Designing a minibinder against RPABC3

The target is the probable DNA-directed RNA polymerases I, II, and III subunit RPABC3, from Protostomia.

Target sequence: MAGIIFDDMFKVKSVDPDGKKFDRVSRYFCDAESFKMELIIDINSQIYPLKQNDKVRLVLATTLREDGLADEGEYDPKAEYPRIKQYEYVMYGKVYRLEDDDTGTDGGKLAAYASFGGLLMRLKGEAINLHGFEVDMNLYLLMKKTDF

Starting binder sequence: SKIAELLGRLGTLEDYKKFSEEEKKALKDFVRYITSTDPKLRDFMLEVLNNEKDEEKFKEMLKHFQGTSLIFMKDGEPVKILSDKEFYENILQ

Structure prediction before any mutation:
Amino acid sequence: MAGIIFDDMFKVKSVDPDGKKFDRVSRYFCDAESFKMELIIDINSQIYPLKQNDKVRLVLATTLREDGLADEGEYDPKAEYPRIKQYEYVMYGKVYRLEDDDTGTDGGKLAAYASFGGLLMRLKGEAINLHGFEVDMNLYLLMKKTDF
Amino acid sequence: SKIAELLGRLGTLEDYKKFSEEEKKALKDFVRYITSTDPKLRDFMLEVLNNEKDEEKFKEMLKHFQGTSLIFMKDGEPVKILSDKEFYENILQ
């Protein structure tokens, strides 16, 4: 798990509850299987559609290298990337904010916010599960649908 | 799409100041939509676009729209790679 800062299973609870303005992007509201994490994520749904009750594995990593060493943050189509071969959808972006009391919740909760070219993610839950996040860090989002 | 064209023309605050009122409104509407899950980010970006005075904050806002890529994988192989302009042309058509 070198370079992986988050890895959990989520279930899609709702799709675009406030409607869509872009035909090819959907906003998904998901809960972790552990019941400790809430995920809001924008996905290119024309390429990778999800529906209510779908289950997905979400991995957030600082590098595509399996040894965990830093990479340049640019995908080289001529290079081999074993890490991404098991996933279906990969985005590259940046963490732009961490908040510990945005919802008025008691201490111990954090929300991590990332932007993947304007497609936003909010990942919220117990602070212990979000220790790997830092503001201004670059990260990869790796996702695949799962049967279970 | 109109937003992808606007984003491609947008490198500096001076570029934005040259947008028509309709173009500025379209960009502000886009910003409101994509930041709807983060009111603080929305307020930041809208203040930058309404104020039209702070080049450093404008650059900070632009970082959200730069240097990204999307890779769609099938059977262990990349079948679609979208970066920068191609990324926006795809999602905003």

All structures here are computer models, and every effect on binding is an estimate that no experiment has checked.

What happens when the binder's fifth helix changes from H to R at position 64?

Prediction: Computed binding goes down, and the starting design remains the incumbent, the best so far. Arginine still rests against the target's Y96 and S115 and keeps the backbone hydrogen bonds. It lacks histidine's side-chain hydrogen bond to S115, but that alone may not explain the loss.

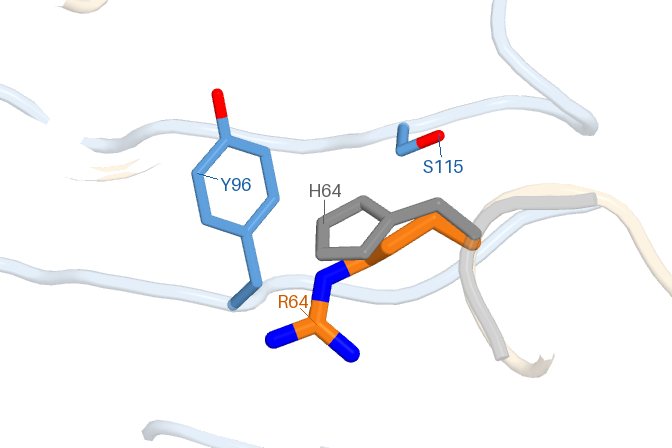
H to R at position 64, with the old side chain in gray, the new one in orange, and target residues Y96 and S115 in blue. Each close-up shows one of several predicted models, with close polar atoms joined by dashes; the text follows the consensus of the predictions, so the two can differ.

How does G to Y at position 76, in a binder loop, fare?

Prediction: The variant brings a loss in predicted binding. Glycine only grazes the target's K85, whereas tyrosine lies against both K85 and Q86. The added contact does not explain the result; perhaps the loop needs glycine's unusual backbone freedom.

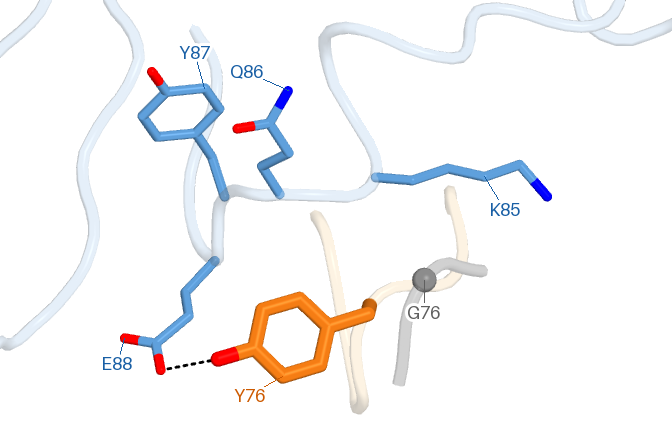
G to Y at position 76, beside target residues K85, Q86, Y87 and E88.

What does N to E at position 90 do in the binder's last helix?

Prediction: Computed binding is about level, so the incumbent keeps asparagine. Glutamate gives up a hydrogen bond to the target's N44 while gaining a salt bridge with its R24 and contact with its I47. These changes plausibly cancel out.

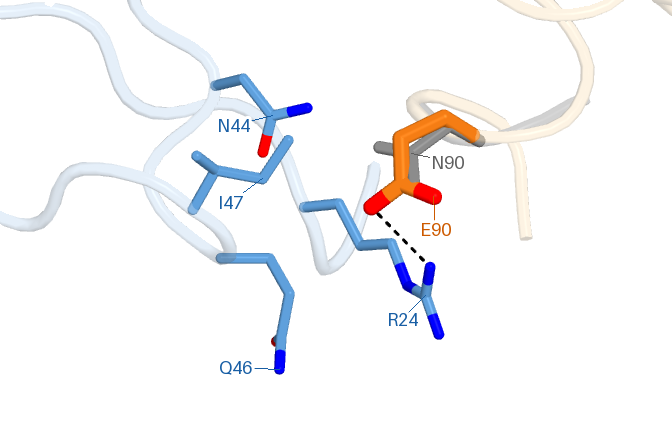
N to E at position 90, with target residues R24, N44, Q46 and I47.

What about Y to L at position 88, in the same helix?

Prediction: Computed binding goes up, and this variant becomes the incumbent. Tyrosine sits against the target's G117 and hydrogen-bonds to its backbone, while leucine hardly reaches it. The benefit may therefore be indirect: binder T37 gains a hydrogen bond to target R27 and contact with L120, and binder F87 now meets target M91.

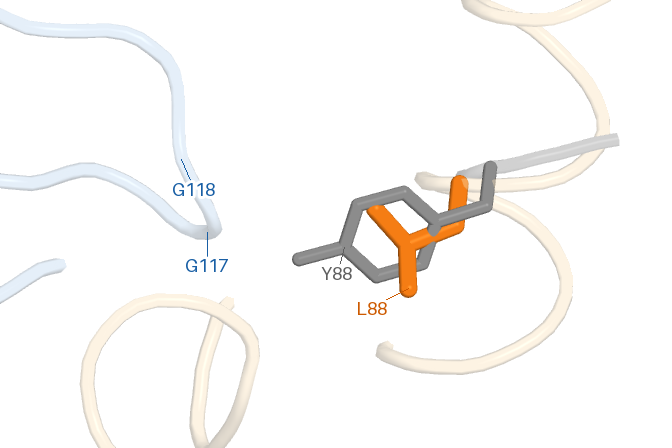
Y to L at position 88, next to target residues G117 and G118.

What comes of combining G to P at loop position 67, L to A at 70 and I to V at 71 in the binder's first strand, and N to E at 90?

Prediction: The result is a predicted loss. Alanine gives up most of leucine's contact with the target's Y89 and M91. Valine keeps the backbone pairing with target V90 but loses the packing against it. Proline makes no lasting contact, and glutamate again forms a salt bridge with target R24. Thinner hydrophobic packing along the strand is a likely cause, though no substitution is tested separately here.

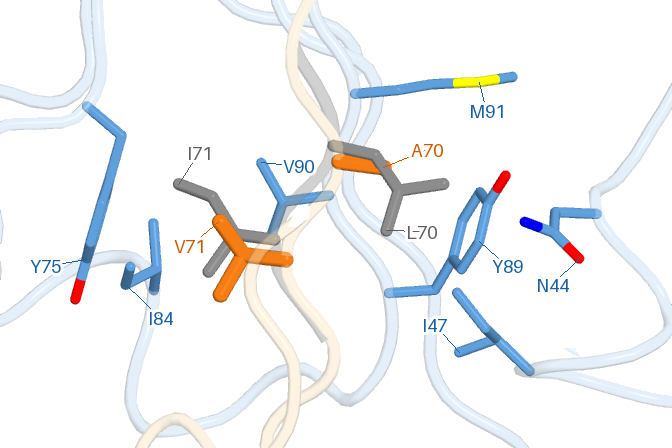
I to V at position 71 and L to A at 70, with target residues including Y75, Y89, V90 and M91.

How does the binder respond to K to W at position 40, H to Y at 64 and L to I at 92, all in helices, plus L to T at 82 in its second strand?

Prediction: Computed binding falls sharply. Tryptophan lies against the target's Y96 and R97 but cannot replace lysine's salt bridge with E99. Tyrosine loses packing against target S115, threonine loses a faint touch on target N44 and I47, and isoleucine stays against target F22. The missing charge pair may matter, but the blame cannot be assigned to one substitution.

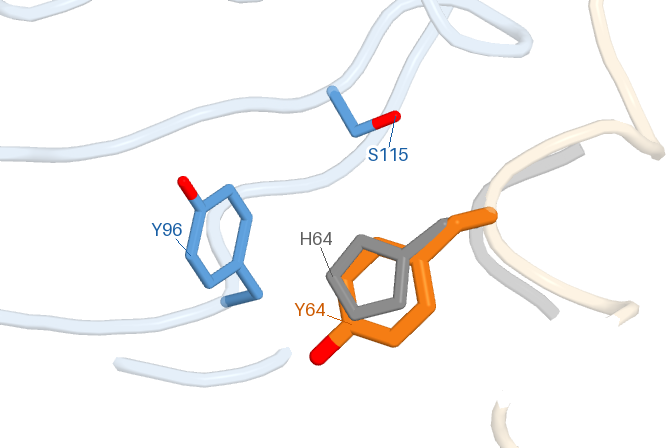
H to Y at position 64, alongside target residues Y96 and S115.

What is the joint effect of T to L at loop position 37, S to M at 69 and F to H at 72 in the first strand, and L back to Y at 88?

Prediction: Together they give a predicted gain, and all four pass into the new incumbent. Leucine trades threonine's hydrogen bond to target R27 for contact with M121, while still meeting I40 and L120. Methionine keeps serine's backbone pairing with target Y92 and adds packing against Y75, Y92 and Y140. Histidine retains contact with target I47 but loses Y48, and tyrosine restores the hydrogen bond to target G117. Better coverage of nonpolar surface could explain the gain, although this variant cannot say which substitution helps.

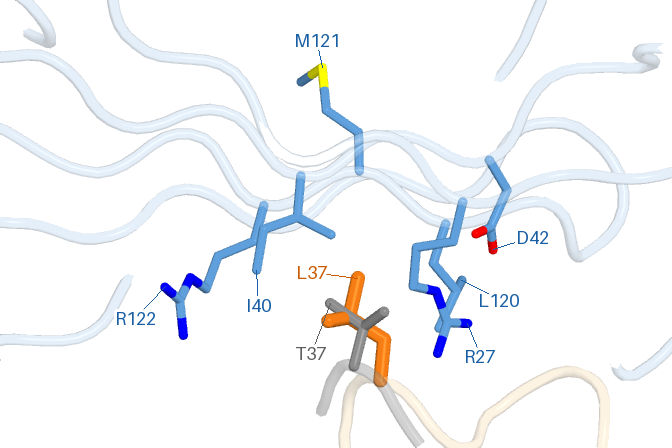
T to L at position 37, among target residues including R27, I40, L120 and M121.

Does S to Q at position 36, in a binder loop, change anything?

Prediction: Computed binding declines. Serine hydrogen-bonds to the target's R27, which the longer glutamine only brushes. Binder Y33 and I34 pick up hydrogen bonds nearby, but these apparently do not compensate. A short polar side chain seems better matched to this spot.

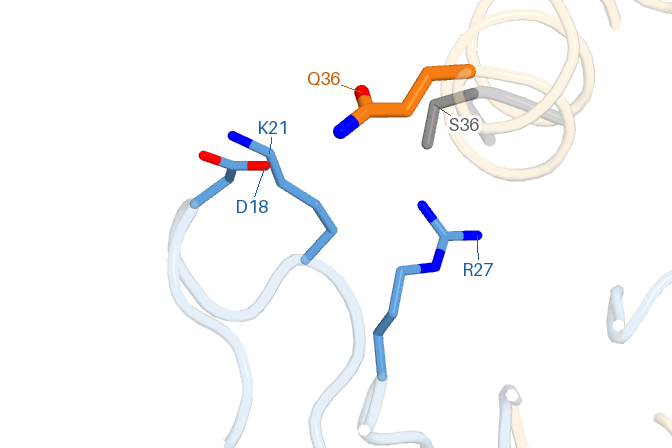
S to Q at position 36, near target residues D18, K21 and R27.

Back in the last helix, how does N to S at position 90 compare?

Prediction: Predicted binding is essentially unchanged, and the incumbent stands. Serine preserves a side-chain hydrogen bond to the target's N44, while its backbone bonds to N44 in place of R24. One small polar residue appears able to stand in for another.

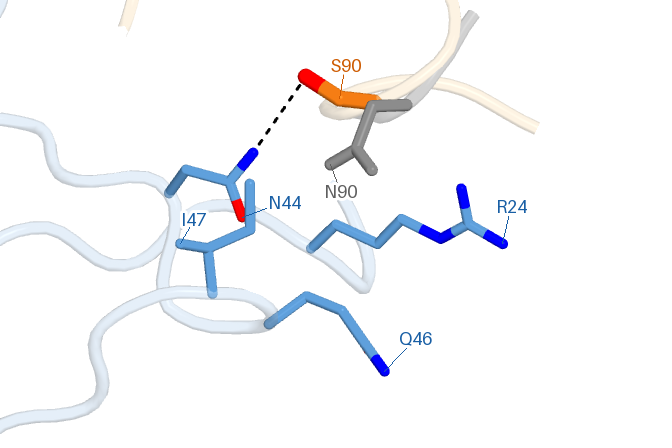
N to S at position 90, with target residues R24, N44, Q46 and I47.

What follows from M to S at position 69, a return to the first strand's original residue?

Prediction: Computed binding goes down. The backbone pairing with target Y92 survives, but the packing against Y75, Y92 and Y140 disappears, and no other contact changes. This isolates methionine as a useful member of the earlier group of four, probably because its flexible, nonpolar side chain fits well among aromatic rings.

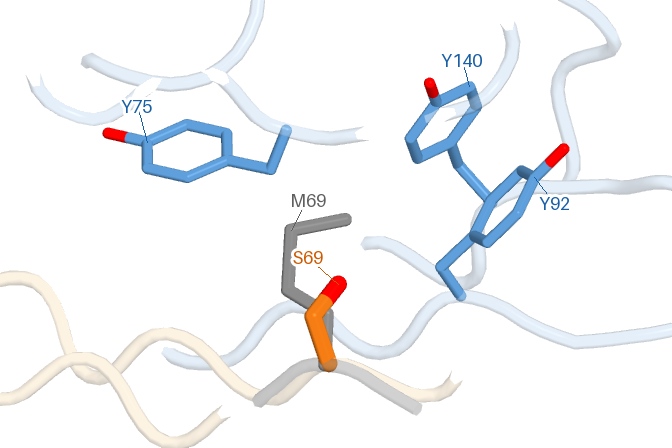
M to S at position 69, facing target residues Y75, Y92 and Y140.

How does N to W at position 90 turn out?

Prediction: This substitution is a predicted loss. The backbone still bonds to the target's R24, but the hydrogen bond to its N44 is gone and the large ring finds no new partner. Unlike glutamate, tryptophan seems to offer nothing in exchange.

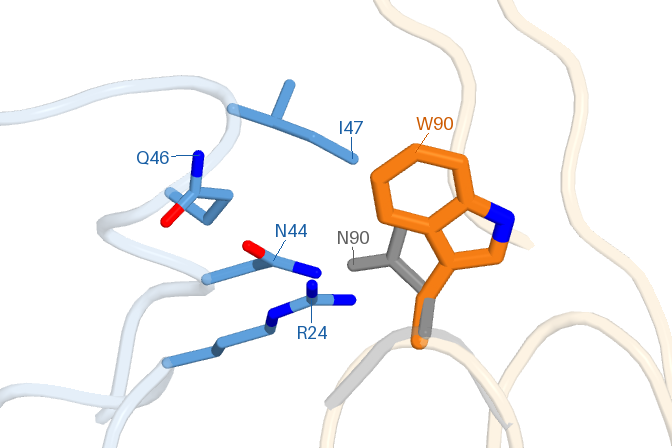
N to W at position 90, beside target residues R24, N44, Q46 and I47.

What if the first strand takes M to V at position 69, L to T at 70 and I to V at 71, while the last helix takes N to A at 90?

Prediction: Computed binding drops. Binder V69 no longer reaches target Y140, and binder V71 loses packing against target V90. Where leucine meets the target's N44, I47, Y89 and M91, threonine keeps only Y89. Alanine loses asparagine's hydrogen bonds. The individual effects cannot be separated, but the strand's backbone pairing persists, which suggests that pairing cannot make up for trimmed side chains.

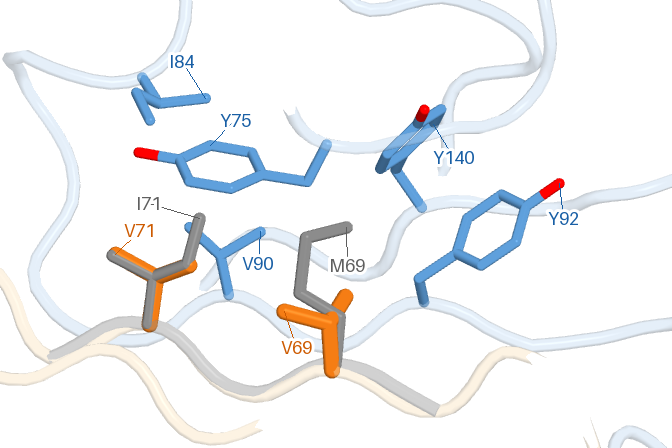
M to V at position 69 and I to V at 71, with target residues Y75, I84, V90, Y92 and Y140.

What does a positive charge do, with N to R at position 90?

Prediction: The predicted loss is large. Arginine hydrogen-bonds to the target's Q46 and, through its backbone, to N44, but asparagine's side-chain bond to N44 and backbone bond to R24 are lost. The contacts alone do not explain so steep a fall. Placing a positive charge near target R24 may add to the cost.

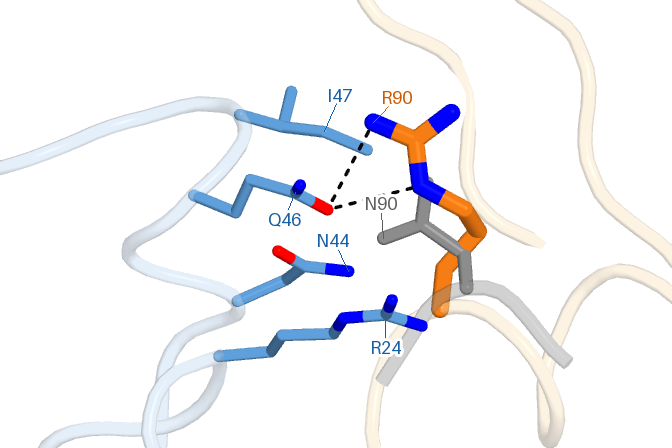
N to R at position 90, near target residues R24, N44, Q46 and I47.

What is the effect of D to N at position 38, in a binder loop?

Prediction: Computed binding goes down steeply. Aspartate forms a salt bridge with the target's R97, hydrogen-bonds to Y96 and nestles against Y96 and Y113. Asparagine merely rests against R97. Nearby, binder K40 loses its salt bridge with target E99, and binder L41 loses contact with target L120. Since aspartate and asparagine are so similar in size, the negative charge probably holds this patch together.

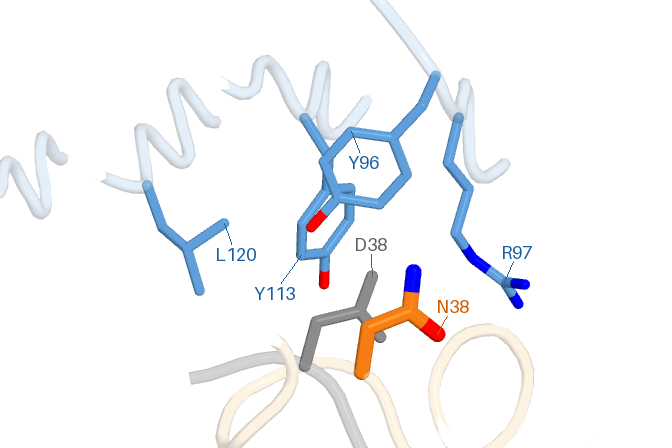
D to N at position 38, with target residues Y96, R97, Y113 and L120.

Where does N to Y at position 90 leave the binder?

Prediction: It has weaker computed binding than the incumbent. Tyrosine keeps the backbone bond to target R24 and spreads over N44, Q46 and I47, but makes no hydrogen bond to N44. Extra packing seems a poor replacement for a well-placed polar interaction here.

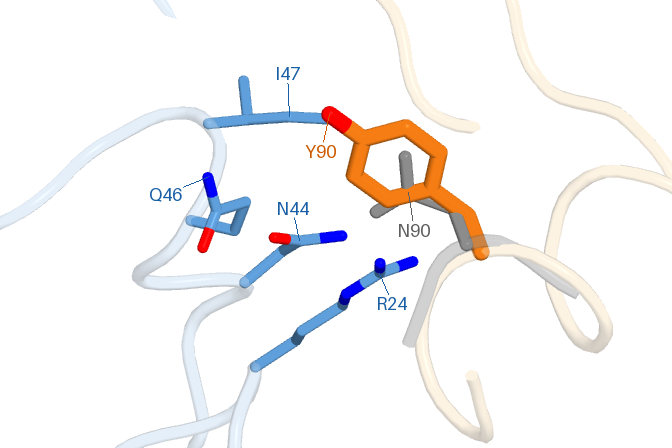
N to Y at position 90, alongside target residues R24, N44, Q46 and I47.

How does Y to A at position 33, in the binder's third helix, play out?

Prediction: A predicted gain makes this variant the incumbent. Both tyrosine and alanine sit against the target's F22, and no contact changes elsewhere, so the contacts do not explain the improvement. A methyl group appears sufficient here, and alanine's preference for helices may help.

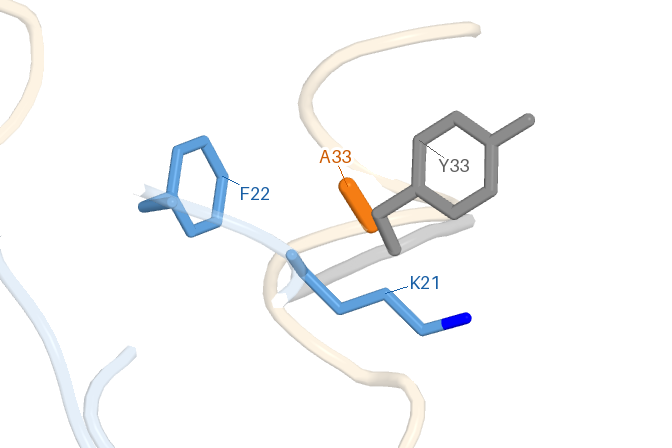
Y to A at position 33, next to target residues K21 and F22.

What happens with M to H at position 73, in the first strand?

Prediction: Computed binding goes down, so methionine stays. Histidine keeps the backbone pairing with target E88 and adds hydrogen bonds to the backbone of I84 and Y87. It still lies against I84, but loses methionine's packing against Y87 and E88. That broader fit is probably worth more than the new polar bonds.

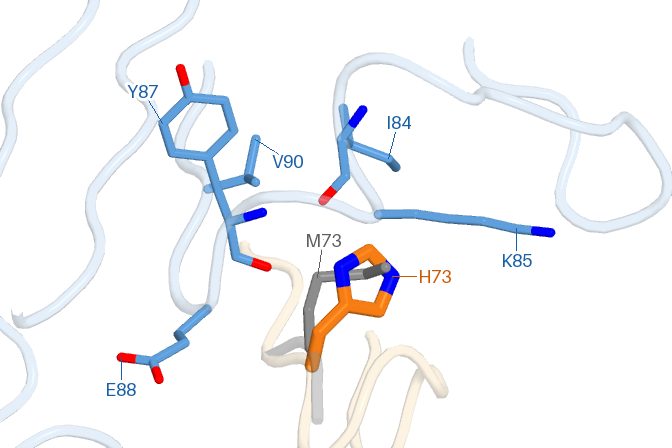
M to H at position 73, among target residues I84, K85, Y87, E88 and V90.

The best design overall carries Y to A at position 33, T to L at 37, S to M at 69 and F to H at 72. Its modeled interface is confident, and its predicted gain over the starting design is large.

Final binder sequence: SKIAELLGRLGTLEDYKKFSEEEKKALKDFVRAITSLDPKLRDFMLEVLNNEKDEEKFKEMLKHFQGTMLIHMKDGEPVKILSDKEFYENILQ

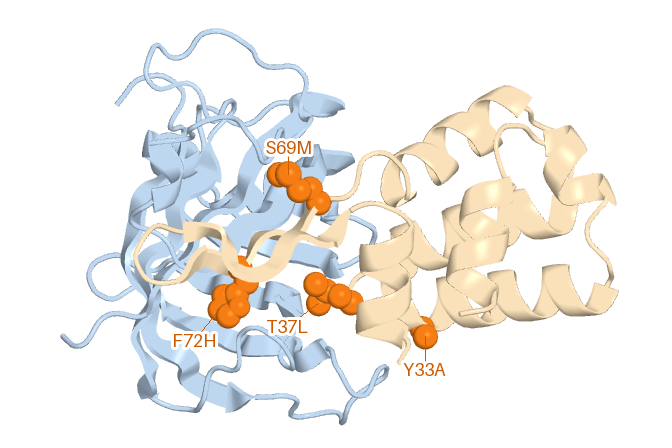
The whole final complex, with the target in pale blue, the binder in pale orange, and side chains that differ from the start as orange spheres.

Against this target, the predictions favor a binder strand that pairs with the backbone of target E88, V90 and Y92 and covers the surrounding surface with sizeable nonpolar side chains. Binder M69 and M73 are each supported by a single substitution, while the case for L70 and I71 rests on combined variants. The predictions also favor complementary charges, above all binder D38 against target R97, and probably binder K40 against target E99.

Around these anchors, the models prefer a short hydrogen-bonding serine at binder position 36, histidine over arginine at 64, and alanine at 33 and glycine at 76 over tyrosine. Position 90 accepts asparagine, serine or, in the starting design, glutamate. Binder L37, H72 and Y88 come through as part of a group, so their own value is unproven, and leucine does better at 88 when tested alone. The changes to avoid, by these predictions, are neutralizing D38, shrinking the strand's nonpolar side chains at 69 to 71, making 73 polar, and putting arginine or a large aromatic ring at 90.